Reshaping a minibinder for a YkgJ family protein

The surface our binder covers, on a YkgJ family cysteine cluster protein from Thermotogales, spans acidic helices, stretches of strand and loops rich in aromatic side chains.

The target: MKKNIGIEIPGICKACGGKCCKTFPGLATPEDFGAPDRDLMREKLLKALISGRWTVDWVDQDAELYFVRPAIKGFEGSVFDHAYNGECTFLTNTGCELDFSERPESCRMLIPKLEERCDPQGYTRMYVSKIWKDYVDVLIDVAIEVENSQ

The starting binder, 67 residues long: SRRRRRRLEALLRAFTSKYPKALARLREADRANARGDGRYTPRQRRRIRQRAELYRAIVRRLRRQLR

In silico complex, binder last:
């Protein structure tokens, strides 16, 4: 097994008040949205983007290095949103609004630590963007559908 | 296929109409900010910019698909 599955540790997460989610949302992978089943992916991504609680961000648009993440508070509803910091839309006073199984993969793989930054286990924006590269066609197709339906 | 191509052409026409308007709004927001007239908040400017970036990406993709 390449990476350990993270587990929310209620005492630590409650004590820190969700500090990792205060700085930037977690990073989704295509499997969070039904990969490799492209029809399922289209369905799930459409629902997510229409909700306004999920957005498409990028490392480099010219290289087509995009990724999906939760929206940042104050910027819900934007299909594209490029940012380096901001509080996750799902963060509440008692932790993440999402059930553990519905969280982005980076959040599920996050190893909580009481006295320092939680360990993201290498889930960087570049790492997830490389995984998303095989699915940019689905991402842009869904984004077109959302914008065309306004 | 012929159906797919017609759909892509219709989408390209739609977004080719939308993109110049989004770009014009971005230019106006940038000019207003440079003047310091306070017409657009930082949040509004960010949303305006991201919409223009989205339409640019869409038009670019559609043109590649129709080549």

At the outset, the binder's first helix rests against the target's I144, E147 and N148. Its second reaches the target's F75, F80 and H82 and offers arginines to D62, E64 and E147. Every structure and effect here comes from computation, not experiment. Each mutant carries swaps in the binder and is compared with the parent, the best design so far.

1. Do R51→H and R64→N affect how the binder holds the target? They seem to: predicted binding weakens sharply. In the parent, these second-helix arginines form salt bridges with the target's E147 and E64, respectively. The mutant cannot be placed reliably, perhaps because neither replacement offers arginine's reach or dependable charge.

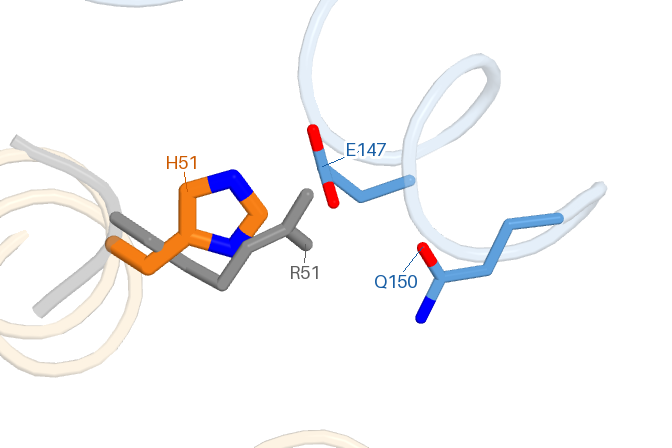
R51→H overlaid on the parent's pose near the target's E147 and Q150, with the old side chain gray, the new orange and target residues blue. In every panel, a dashed line is a polar contact in that particular model; only those that persist from model to model count as bonds in the text.

2. Were the binder to carry L54→R and R64→K, how would it fare? Far worse, by prediction. The parent's L54 lies against the target's F80, and its R64 pairs with the target's E64. No trustworthy arrangement emerges. Since lysine keeps the charge at 64, arginine in a greasy contact is the likelier culprit, though neither swap is isolated.

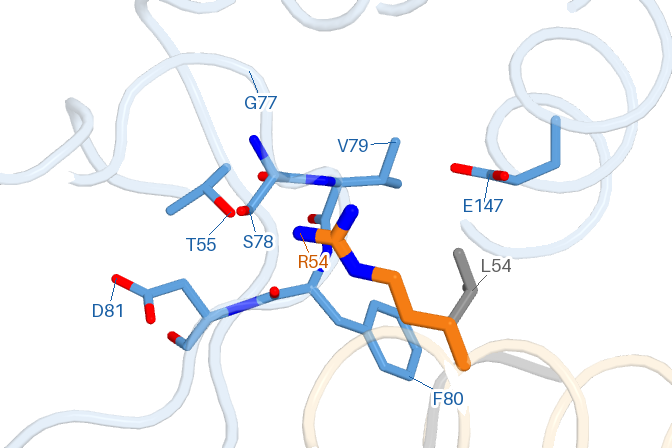
L54→R overlaid on the parent's pose, with target residues including V79, F80, D81 and E147.

3. What do L11→S and K18→L do to recognition of the target? Modelled recognition suffers badly. On the first helix, L11 nestles against the target's I144 and N148, while K18 has no lasting partner. The mutant's position is uncertain; small, polar serine plausibly leaves that hydrophobic patch uncovered.

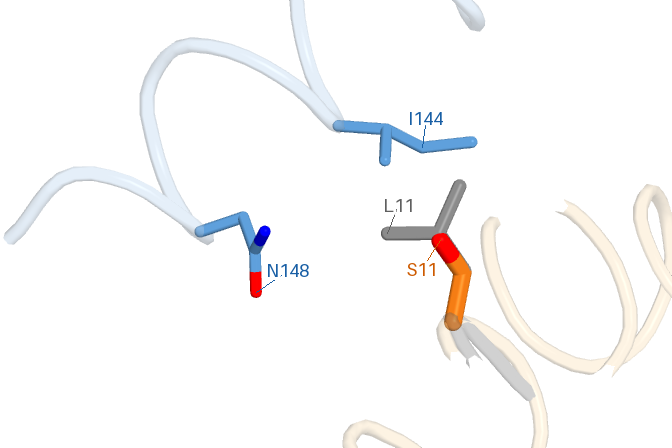
L11→S overlaid on the parent's pose beside the target's I144 and N148.

4. Is the mutant with F15→A and A57→F an improvement? No, it is a large predicted regression, with no dependable placement. The binder's F15 covers the target's I144, E147 and N148, whereas A57 only grazes the target's Q61 and Y66. Removing one ring may leave a hollow, and adding the other may crowd the interface.

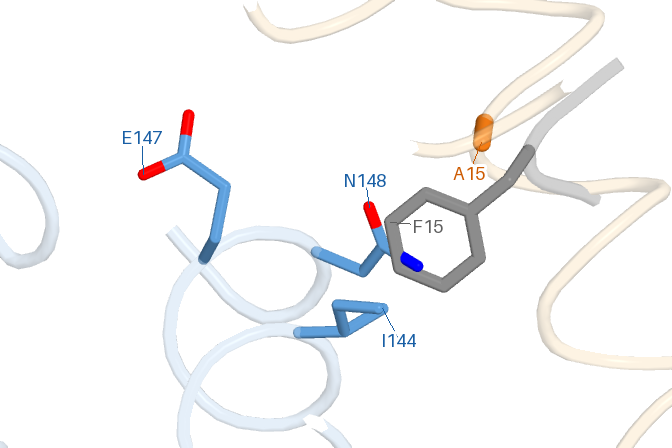
F15→A with the target's I144, E147 and N148.

5. How would you characterise A14→G together with L54→I? Unfavourable: computed binding suffers. Position 14 skims the target's N148 before and after. I54 keeps leucine's contact with the target's F80 and adds Q61, and the binder's I58 also reaches F80. These contacts do not explain the loss, though glycine may loosen the first helix.

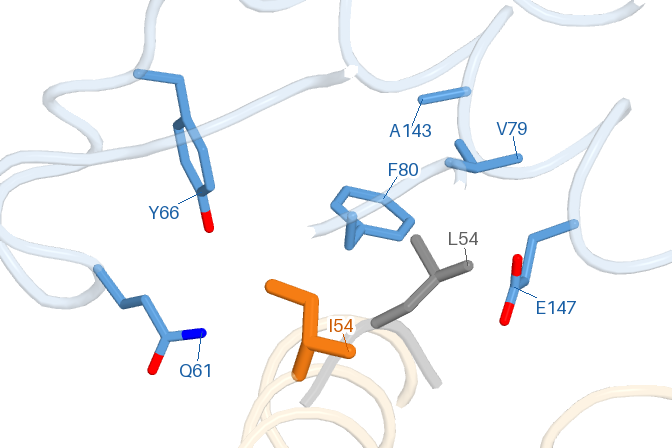
L54→I among target residues including Q61, Y66 and F80.

6. With R51→L and A57→T, would you call the binder stronger or weaker? Much weaker, the prediction says. Leucine cannot reproduce R51's salt bridge to the target's E147, and threonine adds bulk where alanine just brushes the target's Q61 and Y66. Either could be why no convincing complex appears.

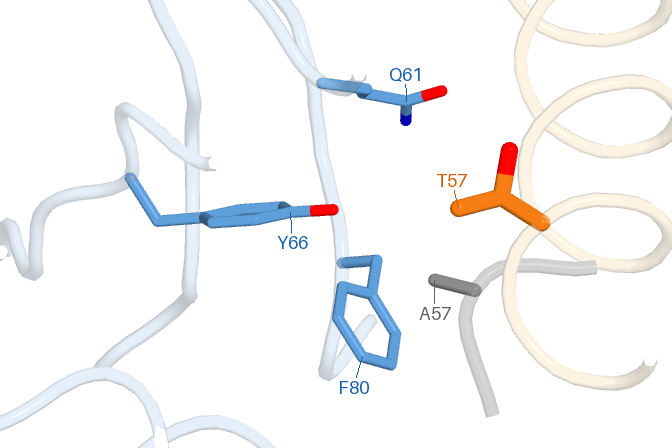
A57→T with the target's Q61, Y66 and F80.

7. Do R46→H and R47→H make a difference? They seem to: predicted binding improves greatly, and this mutant becomes the parent. On the second helix, R46 hardly reached the target's H82 and A83; H46 lies against H82 and Y84 and hydrogen-bonds to the H82 backbone. H47 retains arginine's contact with the target's F75, settles against D81, and hydrogen-bonds to S78 and D81. Compact polar rings apparently suit this loop. Nearby, the binder's R43 gains a salt bridge to the target's D81, although it nears the like-charged R69. The binder's Q50 loses its hydrogen bond to the target's H82 but meets W58.

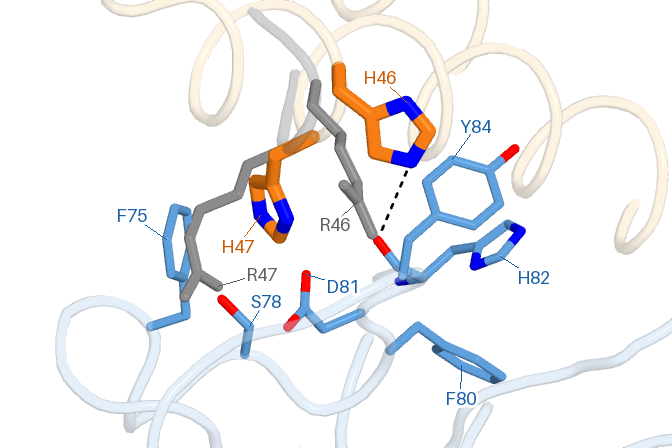
R46→H and R47→H, old binder overlaid on the new pose, with target residues including F75, S78, D81, H82 and Y84.

8. How would this parent fare with F15→L and A57→L? It is expected to bind far worse, and its placement becomes unclear. Leucine may be too small to replace the ring lying across the target's I144, E147 and N148, or too large to replace the alanine beside the target's Q61.

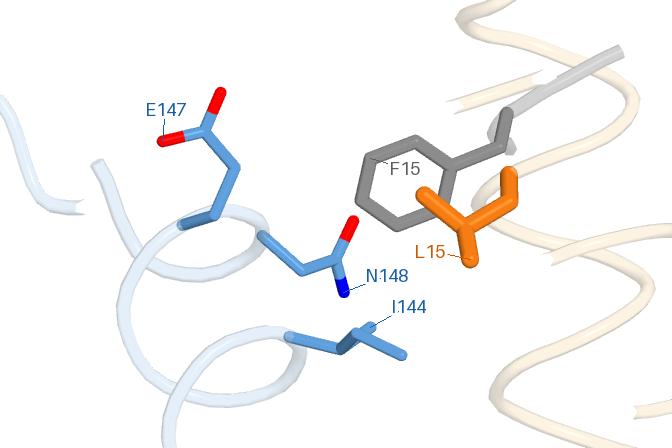
F15→L with the target's I144, E147 and N148.

9. What happens to recognition with H46→N and L54→Y? It falls steeply in the model, and the binder sits differently. N46 has no steady partner, giving up histidine's hold on the target's H82 and Y84. Y54 meets the target's H82, whereas leucine met F80, suggesting that tyrosine fits the original site poorly.

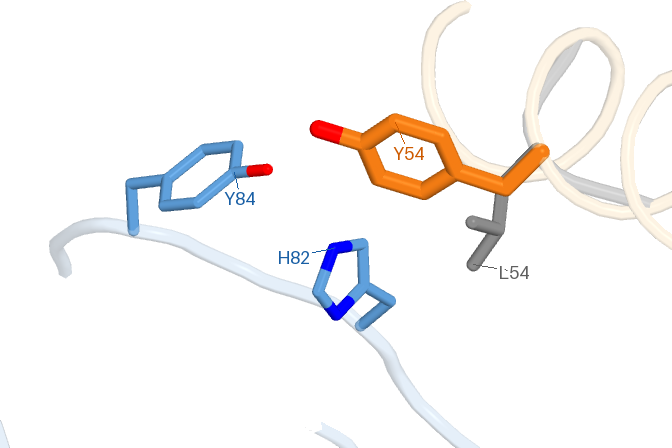
L54→Y, old binder overlaid on the new pose, with the target's H82 and Y84.

10. Do R7→H and F15→D improve binding? No, predicted binding declines, and the binder shifts. Position 7 trades a salt bridge with the target's E145 for contact with H82 and Y84. Position 15 leaves the target's I144, E147 and N148 and hydrogen-bonds to Q61, while the binder's L11 loses the target's N148. Aspartate is probably unwelcome on a patch both greasy and acidic.

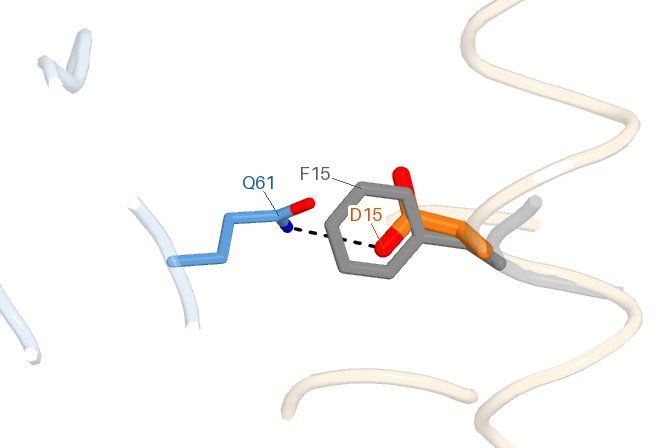
F15→D, old binder overlaid on the new pose, with the target's Q61.

11. How should we describe the effect of R43→H and H47→M? Strongly unfavourable for computed binding. Both positions still touch the target's F75, but 43 loses its salt bridge to D81, and 47 its hydrogen bonds to S78 and D81. Easing the repulsion from the target's R69 apparently cannot repay those polar losses.

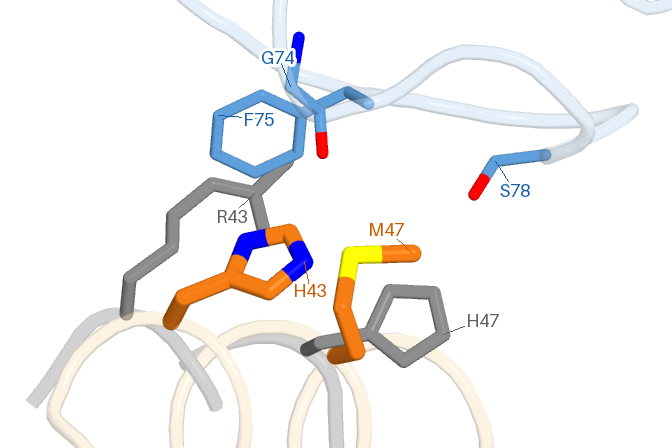
R43→H and H47→M, old binder overlaid on the new pose, with the target's G74, F75 and S78.

12. Would L54→I with R63→K give a stronger or weaker binder? Stronger, by prediction, and both swaps carry forward. Where leucine rested on the target's F80, isoleucine engages W58, Q61 and Y66 as well. Position 63 has no steady contact either way, so isoleucine's branching probably fits this aromatic cluster better. That casts suspicion on glycine in mutant 5, though the parent differed there.

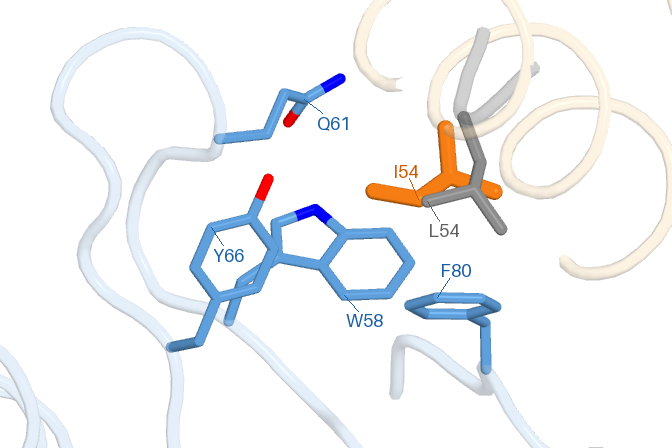
L54→I with the target's W58, Q61, Y66 and F80.

13. Can you tell whether Q50→S and Y55→F affect binding? They appear to: modelled binding improves, giving us a new parent. S50 stays against the target's W58 but releases H82. F55 still leans on the target's E147, without tyrosine's hydrogen bond. Lost contacts hardly explain a gain, although smaller side chains might let their neighbours settle.

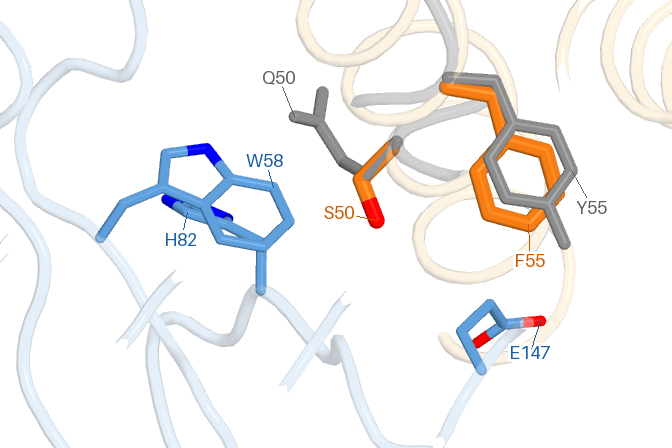
Q50→S and Y55→F with the target's W58, H82 and E147.

14. Were we to make R25→K and D37→S, how would the binder compare? It is predicted to be on par, so the parent stays. Neither position 25, in the first helix, nor 37, in the loop, holds the target before or after, which probably explains the indifference.

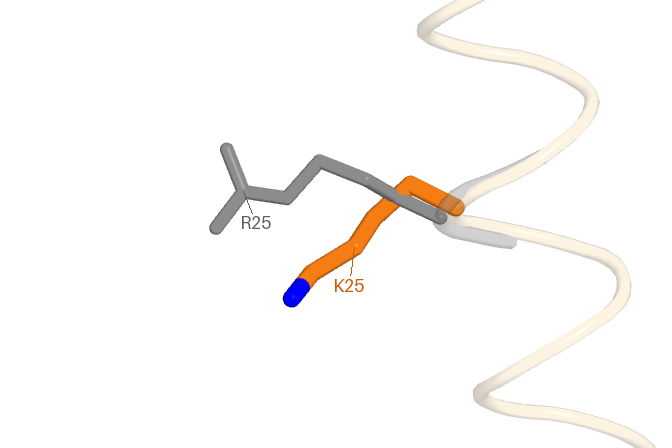
R25→K, with no target residue near enough to draw.

15. How do H46→N and E53→V bear on recognition? Predicted recognition suffers, and the binder slides. N46 hydrogen-bonds to the target's D81 instead of holding H82 and Y84. Where E53 grazed the target's Q61, valine presses on W58, Q61 and F80, but the binder's F15 loses the target's I144 and N148. The new contacts seem not to make up for the old.

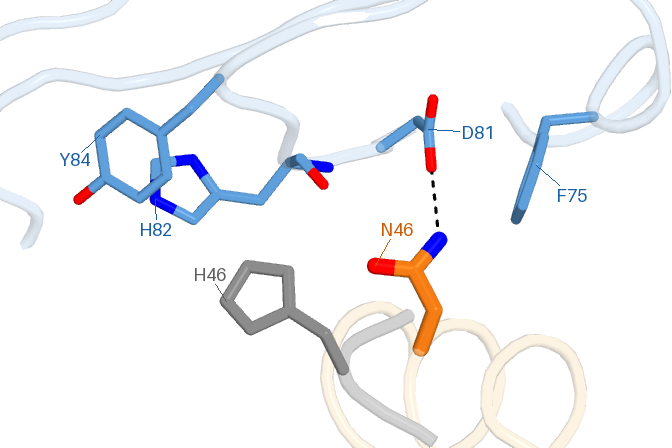
H46→N with the target's F75, D81, H82 and Y84.

16. Is S17→G with E53→I an improvement? No, computed binding is about the same, and neither swap is kept. Position 17 has no steady partner in either form. I53 sits more firmly against the target's Q61 than glutamate did, without evident net benefit.

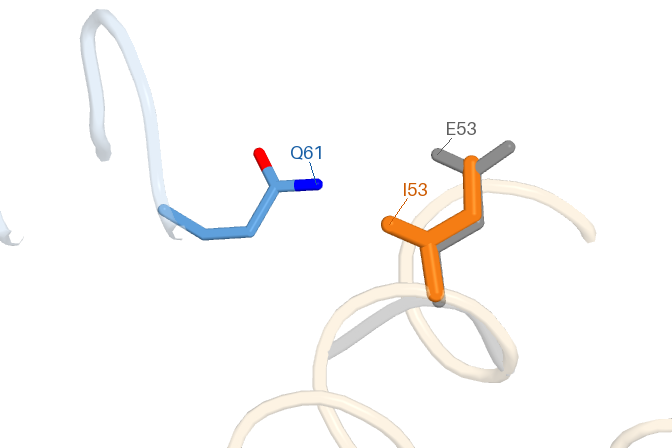
E53→I with the target's Q61.

The best design is mutant 13, which carries R46→H, R47→H, Q50→S, L54→I, Y55→F and R63→K. Its interface is confidently modelled, and it is predicted to bind far better than the start.

Its sequence: SRRRRRRLEALLRAFTSKYPKALARLREADRANARGDGRYTPRQRHHIRSRAEIFRAIVRRLKRQLR

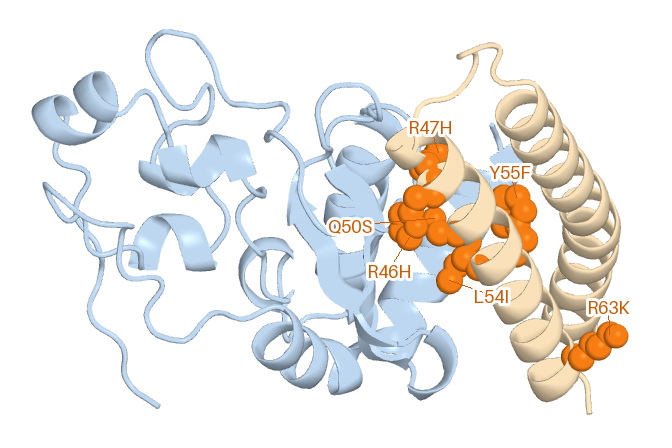
The final complex, with the target pale blue, the binder pale orange and side chains that differ from the start as orange spheres.

So what does this target want? The predictions favour histidines at binder positions 46 and 47, introduced together, which combine ring contacts with hydrogen bonds along the target's loop from F75 to Y84. They favour isoleucine at 54 against the target's W58, Y66 and F80, and serine at 50 paired with phenylalanine at 55. They also favour keeping the binder's hydrophobic L11 and F15 over the target's I144, and its arginines at 7, 43, 51, 60, 61 and 64 opposite acidic side chains.

Because the swaps came in pairs, the warnings are inferences: avoid shrinking 11 or 15, enlarging A57, putting arginine or tyrosine at 54, or surrendering the histidines and salt bridges. Extra contacts alone do not guarantee better predicted binding, especially when established ones are lost.